Researcher: The target is a bacterial DUF4242 domain-containing protein: MAPMHTYMVDCDLPGMTREQLAGSQARIQRACEQAAARGDVVRYLRAIWVPVDGRVMYLFQAPDATAVEAVCRAAEVPFLRVVDAVDGNGL

The starting nanobody, numbered sequentially along its chain, is: QVQLVESGGGLVQPGGSLRLSCAASGFISGFIIMGWYRQAPGKQRELVARFATPFFTNYADSVKGRFTISGDNAKNTVYLQMNSLKPEDTAVYYCNARVSVSSSSGELQDYWGQGTQVTVSS

The two are predicted to dock like this:
């Protein structure tokens, strides 16, 4: 069983509304469910949105970045990059 | 390098319609946001409409309900359908494409078209 890592999906989406953000999260959850049905474990955690900058970061746990990219493409969330991330909360 | 090819400007009477098109070619990566800006004489260039996907569009308040942006991501092309045109819409309309430099860097680069004149006059 492959270890799970945290990934940050970096998006430049100027002018995004609360409704568009909520819709994107619903599409992400559906894409994660569909990936699980194929045996690809991708868990969506949360979004961090900075409205003034038009920037949103979606956080995931997954075995690799390719699985996260596939979920974002299925959810129609355009991204600049997917980066390995570490929770600064500790160890 | 990205090149933008614009079309569709012209002269139209108030209440009329025009459709602008812009195609981007020569991309280095997969991320792109396209849109239309306009500039009237003596005014600052302003956003008209932006398209990243059908789920991520936005419009200037002055054009909501009258203008519709749409796109064909397979062709990296956007369209601006302009209905119920008013004299206040008279401006040079510029296509913009914001693209990632590479899939790993997060850097963005803007490209602009040459502009197309839209004139709304009796």

Modeller: Every structure and outcome here is a computed prediction, unconfirmed by experiment.

Researcher: In the binder's CDR2, Phe55 lies against the target's Arg27 and Glu76, and its backbone hydrogen-bonds to Gln20. Is F55L beneficial, detrimental or neutral?

Modeller: Detrimental, by prediction. Leucine keeps the backbone bond but loses both other contacts. The pose shifts, and binder Thr57 loses its bond to target Gln20. The broad ring probably spans that helix and loop more easily.

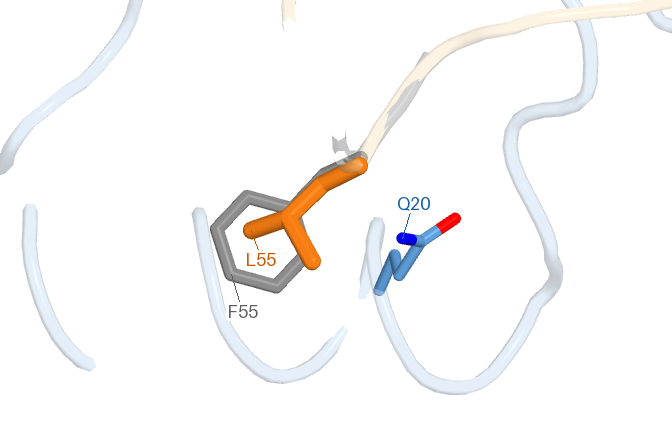
F55L near target Gln20, with the old binder laid onto the new pose, the old side chain gray, the new one orange and the target blue. These views use one predicted model apiece and draw its polar contacts as dashes; the text counts only contacts that most of the models share.

Researcher: Binder Ile32, in CDR1, has no lasting target contact. Would I32S make the complex more or less stable?

Modeller: About equally stable in the model. Serine makes no lasting contact either. Binder Arg50 loses its hydrogen bond to the target's Pro14 backbone, at no evident cost.

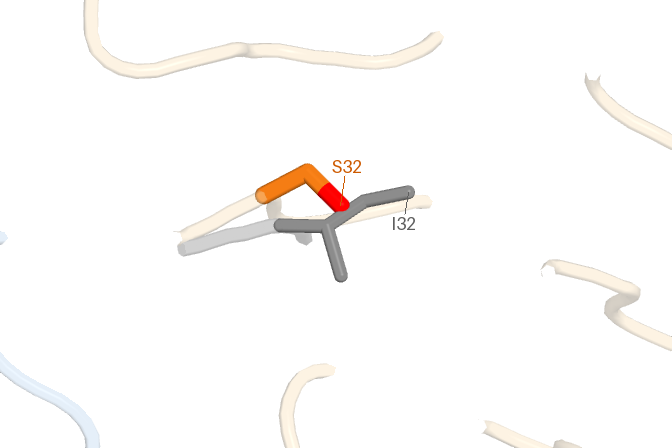
I32S, with no target residue close enough to draw.

Researcher: Binder Ile33 only grazes the target's Asp12 and Pro14. Does the I33S variant hold on as well?

Modeller: Just as well, the model predicts. Serine loses those faint contacts, and binder Ile32 replaces Phe31 against target Leu80. Bulk at 33 seems dispensable, but the starting design remains the current lead.

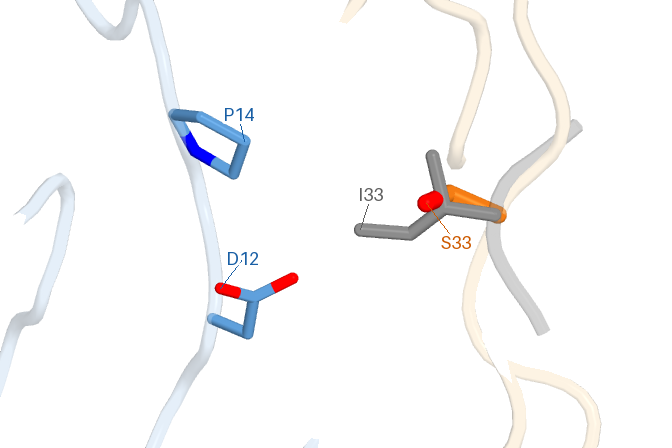
I33S beside target Asp12 and Pro14.

Researcher: Binder Phe31 touches the target's Asp12, Pro78, Phe79 and Leu80, while Phe56 nestles among Leu13, Met16, Gln20 and Pro78. In CDR3, Ser103 and Ser105 skim target Arg81. Is it true that F31Y+F56K+S103D+S105T would impair recognition?

Modeller: True, and predicted to do so severely: no reliable placement emerges. Putting charged lysine into a largely hydrophobic patch is a plausible cause, though the swaps can't be separated.

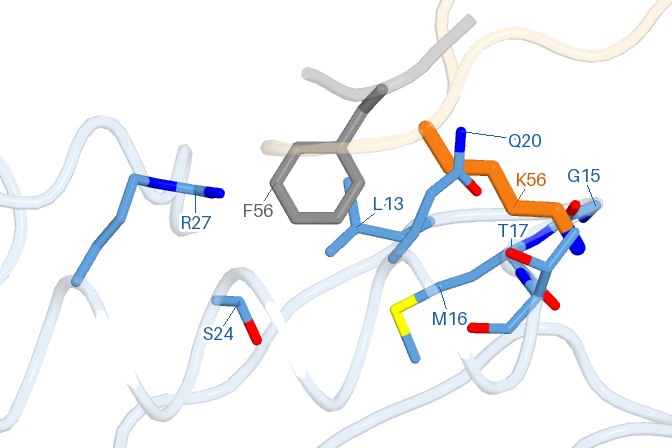
F56K near target Leu13, Met16 and Gln20, with the variant laid onto the earlier design's pose.

Researcher: Would F31V+R50M+S105R+G106E be preferred over the current lead? Besides Phe31 and Ser105, it changes binder Arg50, which touches and hydrogen-bonds to target Pro14, and Gly106, which brushes Leu80 and Arg81.

Modeller: No, the current lead is predicted to bind far better. Val31 has no lasting contact, Met50 touches Pro14 without the bond, and the new charges hardly engage. Binder Phe56 also loses target Pro78. Reduced hydrophobic coverage may contribute.

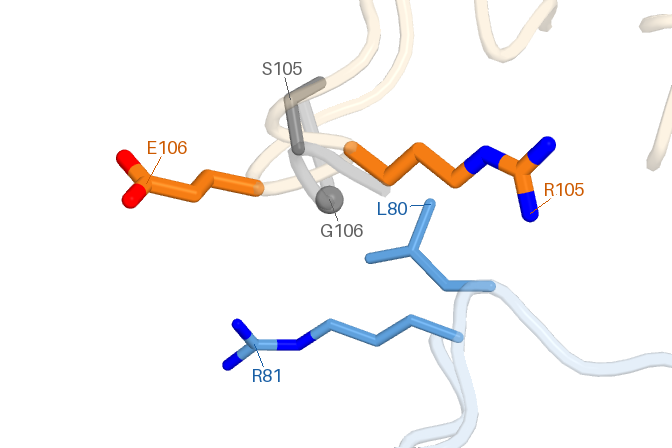
G106E+S105R beside target Leu80 and Arg81.

Researcher: Binder Leu108, in CDR3, rests against the target's Asp12 and Leu80. How would you label L108V?

Modeller: Beneficial in the prediction, so this variant becomes the current lead. Valine keeps both contacts, and binder Arg98 lies closer against its salt-bridge partner, target Asp12. A shorter hydrophobic side chain may let the loop settle against these strands.

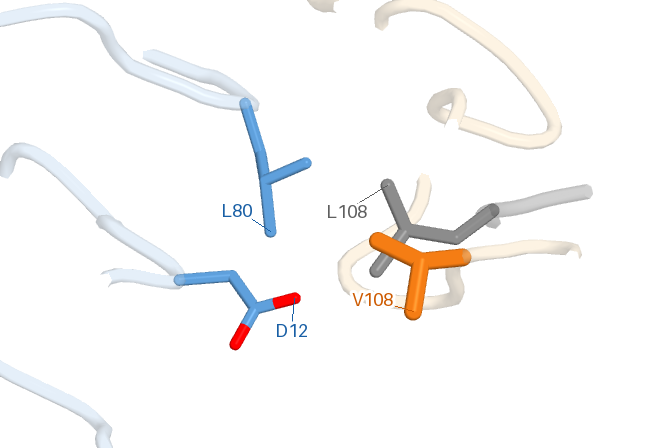
L108V beside target Asp12 and Leu80.

Researcher: Would F31Y+F55Y+S100R+S105W make the complex more or less stable? Both binder rings have their earlier contacts, while Ser100 and Ser105 lightly touch target Leu80.

Modeller: Predicted stability is about equal, so the current lead stays. Tyr31 and Arg100 hydrogen-bond to the target backbone at Asp12 and Leu80 respectively, Tyr55 preserves the old ring's contacts, and Trp105 hardly engages. Extra hydrogen bonds needn't help, perhaps because polar groups must shed water to form them.

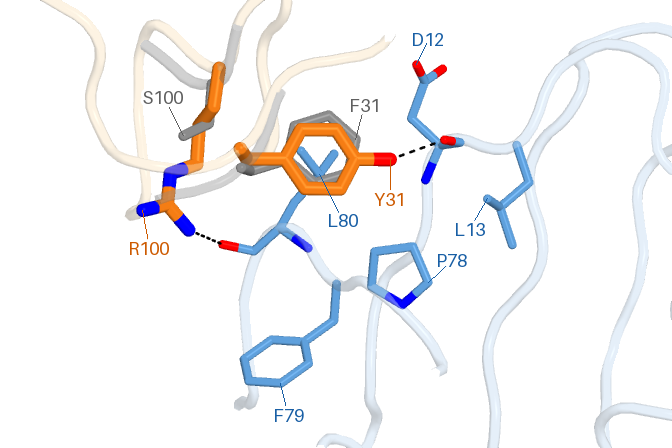
F31Y+S100R near target Asp12, Pro78, Phe79 and Leu80.

Researcher: With Val108 present, binder Phe55 still lies against target Arg27 and Glu76. Does an F55L variant hold on as well as the current lead?

Modeller: No, its predicted hold is far weaker. Leucine again retains only the backbone bond to Gln20, and binder Phe31 loses target Asp12 and Leu80. The disturbance seems to spread across the interface.

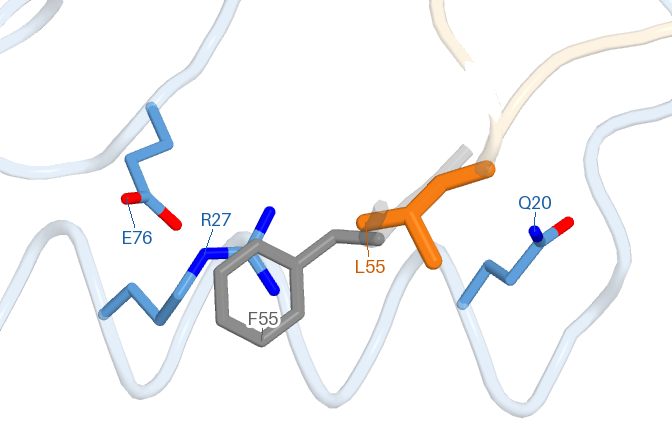
F55L near target Gln20, Arg27 and Glu76.

Researcher: Binder Phe56 sits among the target's Leu13, Met16, Gln20 and Pro78. F56E would impair recognition: true?

Modeller: True, drastically so in the prediction, which finds no dependable pose. This single swap isolates position 56. Glutamate probably fails both by removing the ring and by bringing charge into a greasy patch.

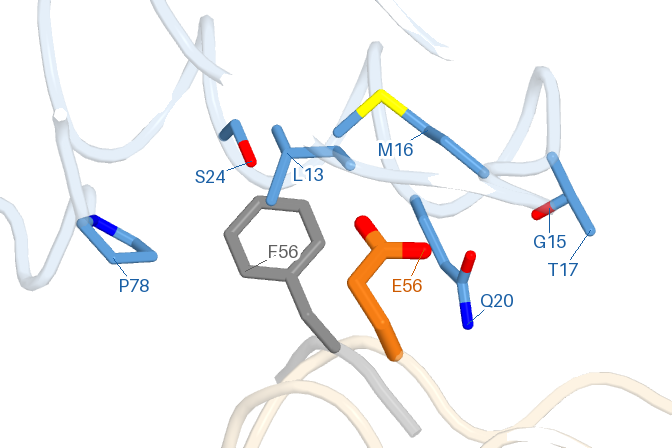
F56E near target Leu13, Met16, Gln20 and Pro78.

Researcher: Would R50V+A52F+S103E+S105E be preferred? Binder Arg50 bonds to target Pro14, Ala52 grazes Leu13 and Pro78, and both serines skim Leu80 and Arg81.

Modeller: No, modelled binding strongly favors the current lead, and the variant cannot be placed reliably. A ring at 52 might crowd the interface, but losing the arginine or adding acids could also matter.

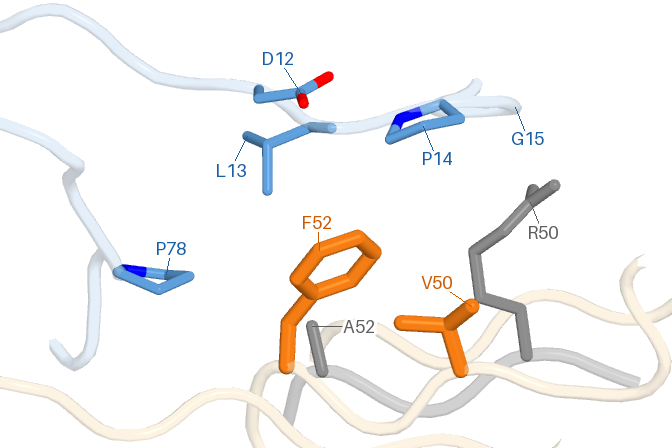
A52F+R50V near target Asp12, Leu13, Pro14 and Pro78.

Researcher: What label fits F55L+F56A+T57V+S104G? Alongside both CDR2 rings, it replaces binder Thr57 and Ser104, whose backbones bond to target Gln20 and Arg81 respectively.

Modeller: Strongly detrimental, by prediction, with no trustworthy pose. Stripping both rings plausibly removes much of the hydrophobic grip, though no single swap can be blamed.

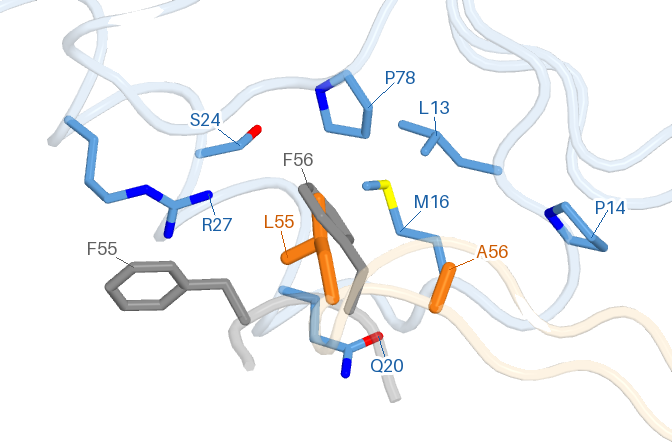
F56A+F55L near target Leu13, Met16, Arg27 and Pro78.

Researcher: Binder Asp110, in CDR3, makes no lasting target contact. Is the complex more or less stable with D110E?

Modeller: About equally stable, as computed. Glutamate keeps the charge and likewise stays clear. Binder Arg98 loses its close fit against target Asp12, so that contact alone may not explain the benefit of Val108.

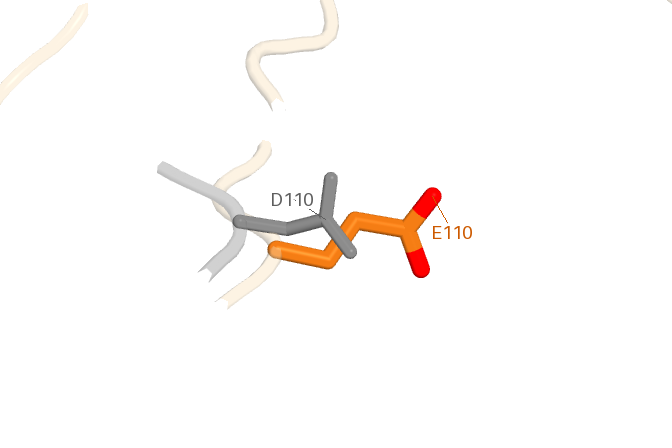
D110E, with no target residue within drawing range.

Researcher: Binder Ser103 just brushes target Leu80 and Arg81. Does the S103R variant hold on as well?

Modeller: Yes, its predicted hold is much the same. Arginine touches those residues just as faintly, suggesting room for a long side chain at this edge.

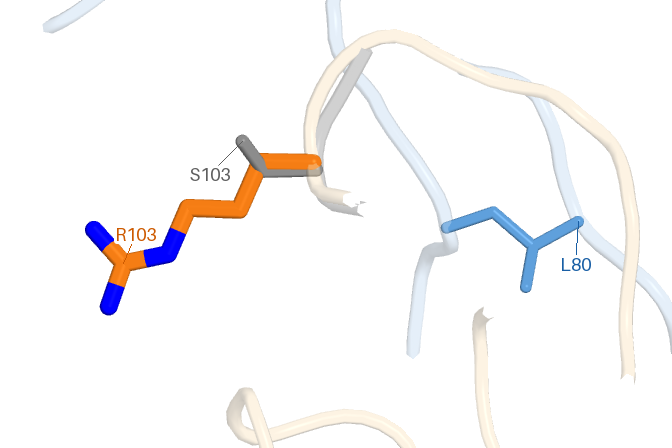
S103R beside target Leu80.

Researcher: Is it true that F31P+R50M+N58S+G106Q would impair recognition? Binder Phe31 covers the target's Pro78 to Leu80, while Arg50, Asn58 and Gly106 hydrogen-bond to Pro14, Gly15 and Arg55 respectively.

Modeller: True, the predicted impairment is large, and no convincing pose remains. Proline could distort CDR1, and replacing glycine could restrict CDR3, but their individual effects are unresolved.

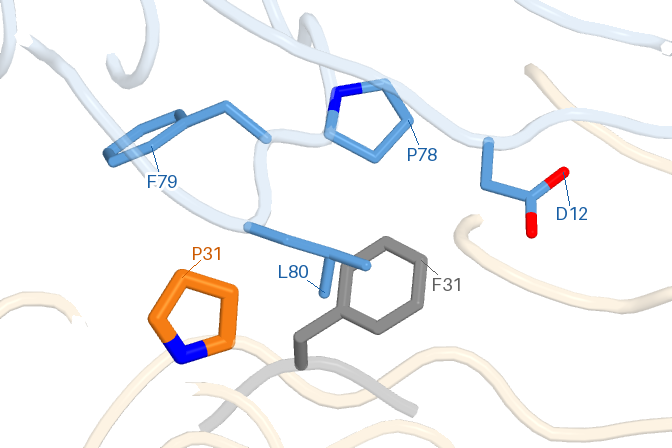
F31P near target Asp12, Pro78, Phe79 and Leu80.

Researcher: Back at binder Ser103, with its faint contacts to target Leu80 and Arg81, would S103A be preferred?

Modeller: Neither is predicted to bind better, so the current lead stays. Alanine makes the same glancing contacts, and the hydroxyl appears unnecessary.

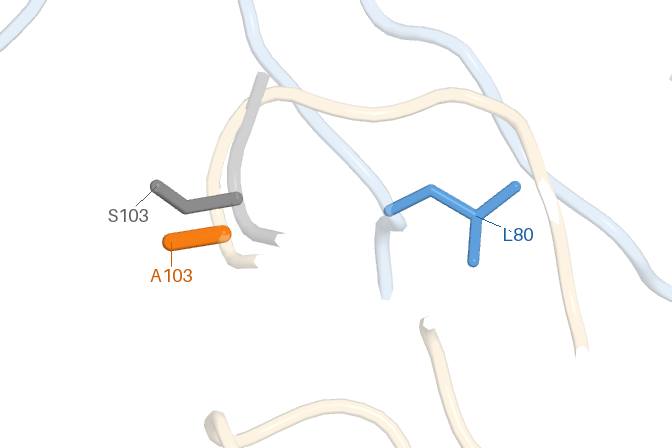
S103A beside target Leu80.

Researcher: Binder Ser104 has a backbone hydrogen bond to target Arg81. Is S104R beneficial, detrimental or neutral?

Modeller: Highly detrimental in the model. That bond disappears, and arginine only skims target Arg81, Val82 and Val83. Binder Ser103 gains a backbone bond to Val82, while Arg50 and Asn58 lose their bonds to the target's Pro14 and Gly15. The bulky side chain may push CDR3 out of register with the strand.

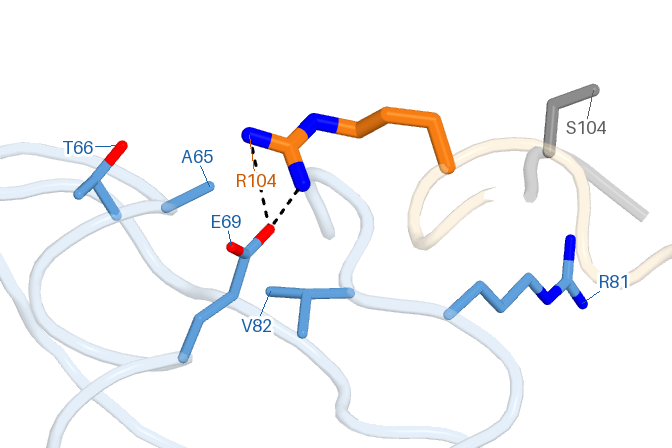
S104R near target Glu69, Arg81 and Val82.

Researcher: Would I33S+F55L+S100R+S103R make the complex more or less stable? Binder Ile33 grazes target Asp12 and Pro14, Phe55 meets Arg27 and Glu76, and both serines brush Leu80.

Modeller: More stable, by prediction, making this the current lead. Here Leu55 does reach Arg27 and Glu76. Binder Arg100 and Ile32 lie against target Leu80, and Asn58 bonds to Gln20. Ser33 has no lasting contact, Arg103 stays peripheral, and Phe31 loses its contacts. The swaps may jointly reseat the binder so that leucine fits, but none earns individual credit.

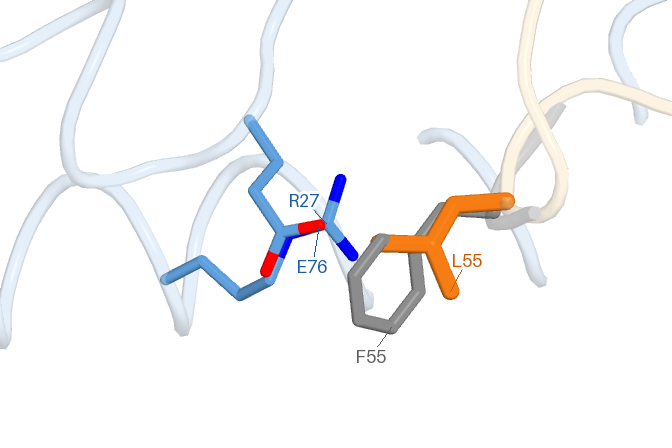
F55L beside target Arg27 and Glu76.

Researcher: Which design comes out best overall?

Modeller: That variant, which carries I33S+F55L+S100R+S103R+L108V relative to the start and has a confidently predicted interface: QVQLVESGGGLVQPGGSLRLSCAASGFISGFISMGWYRQAPGKQRELVARFATPLFTNYADSVKGRFTISGDNAKNTVYLQMNSLKPEDTAVYYCNARVRVSRSSGEVQDYWGQGTQVTVSS

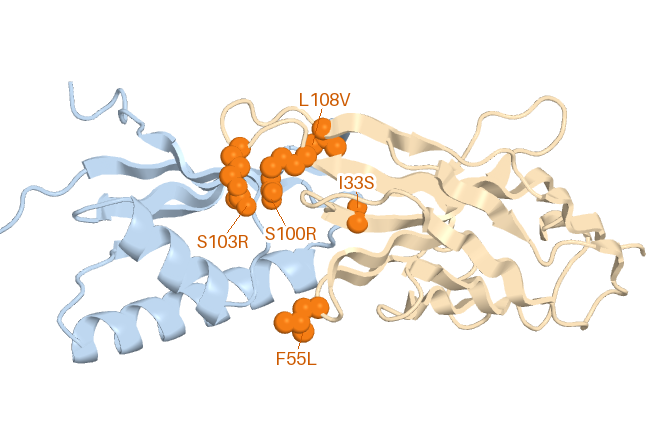
The whole final complex, with the target pale blue, the binder pale orange and the side chains that differ from the start as orange spheres.

Researcher: What does this target want from a binder?

Modeller: The predictions favor phenylalanine at binder position 56, against the target's Leu13, Met16 and Pro78. Position 55 should reach target Arg27 and Glu76, which aromatic rings do and leucine manages only with accompanying swaps. Binder residues 55, 57 and 58 supply hydrogen bonds around target Gln20 and Gly15.

At the target's strands, the favored arrangement is binder Arg98 paired with Asp12, a compact valine at 108, and Ile32 and Arg100 covering Leu80. Small residues at 104 to 106 make backbone bonds to target Arg81 and Arg55. Binder positions 33, 103 and 110 tolerate the single swaps tried.

The predictions argue against charge at 56, arginine at 104 and leucine at 55 on its own. Replacing Arg50 or removing the ring at 31 also warrants caution, although those changes fare badly in combinations and are never tested alone.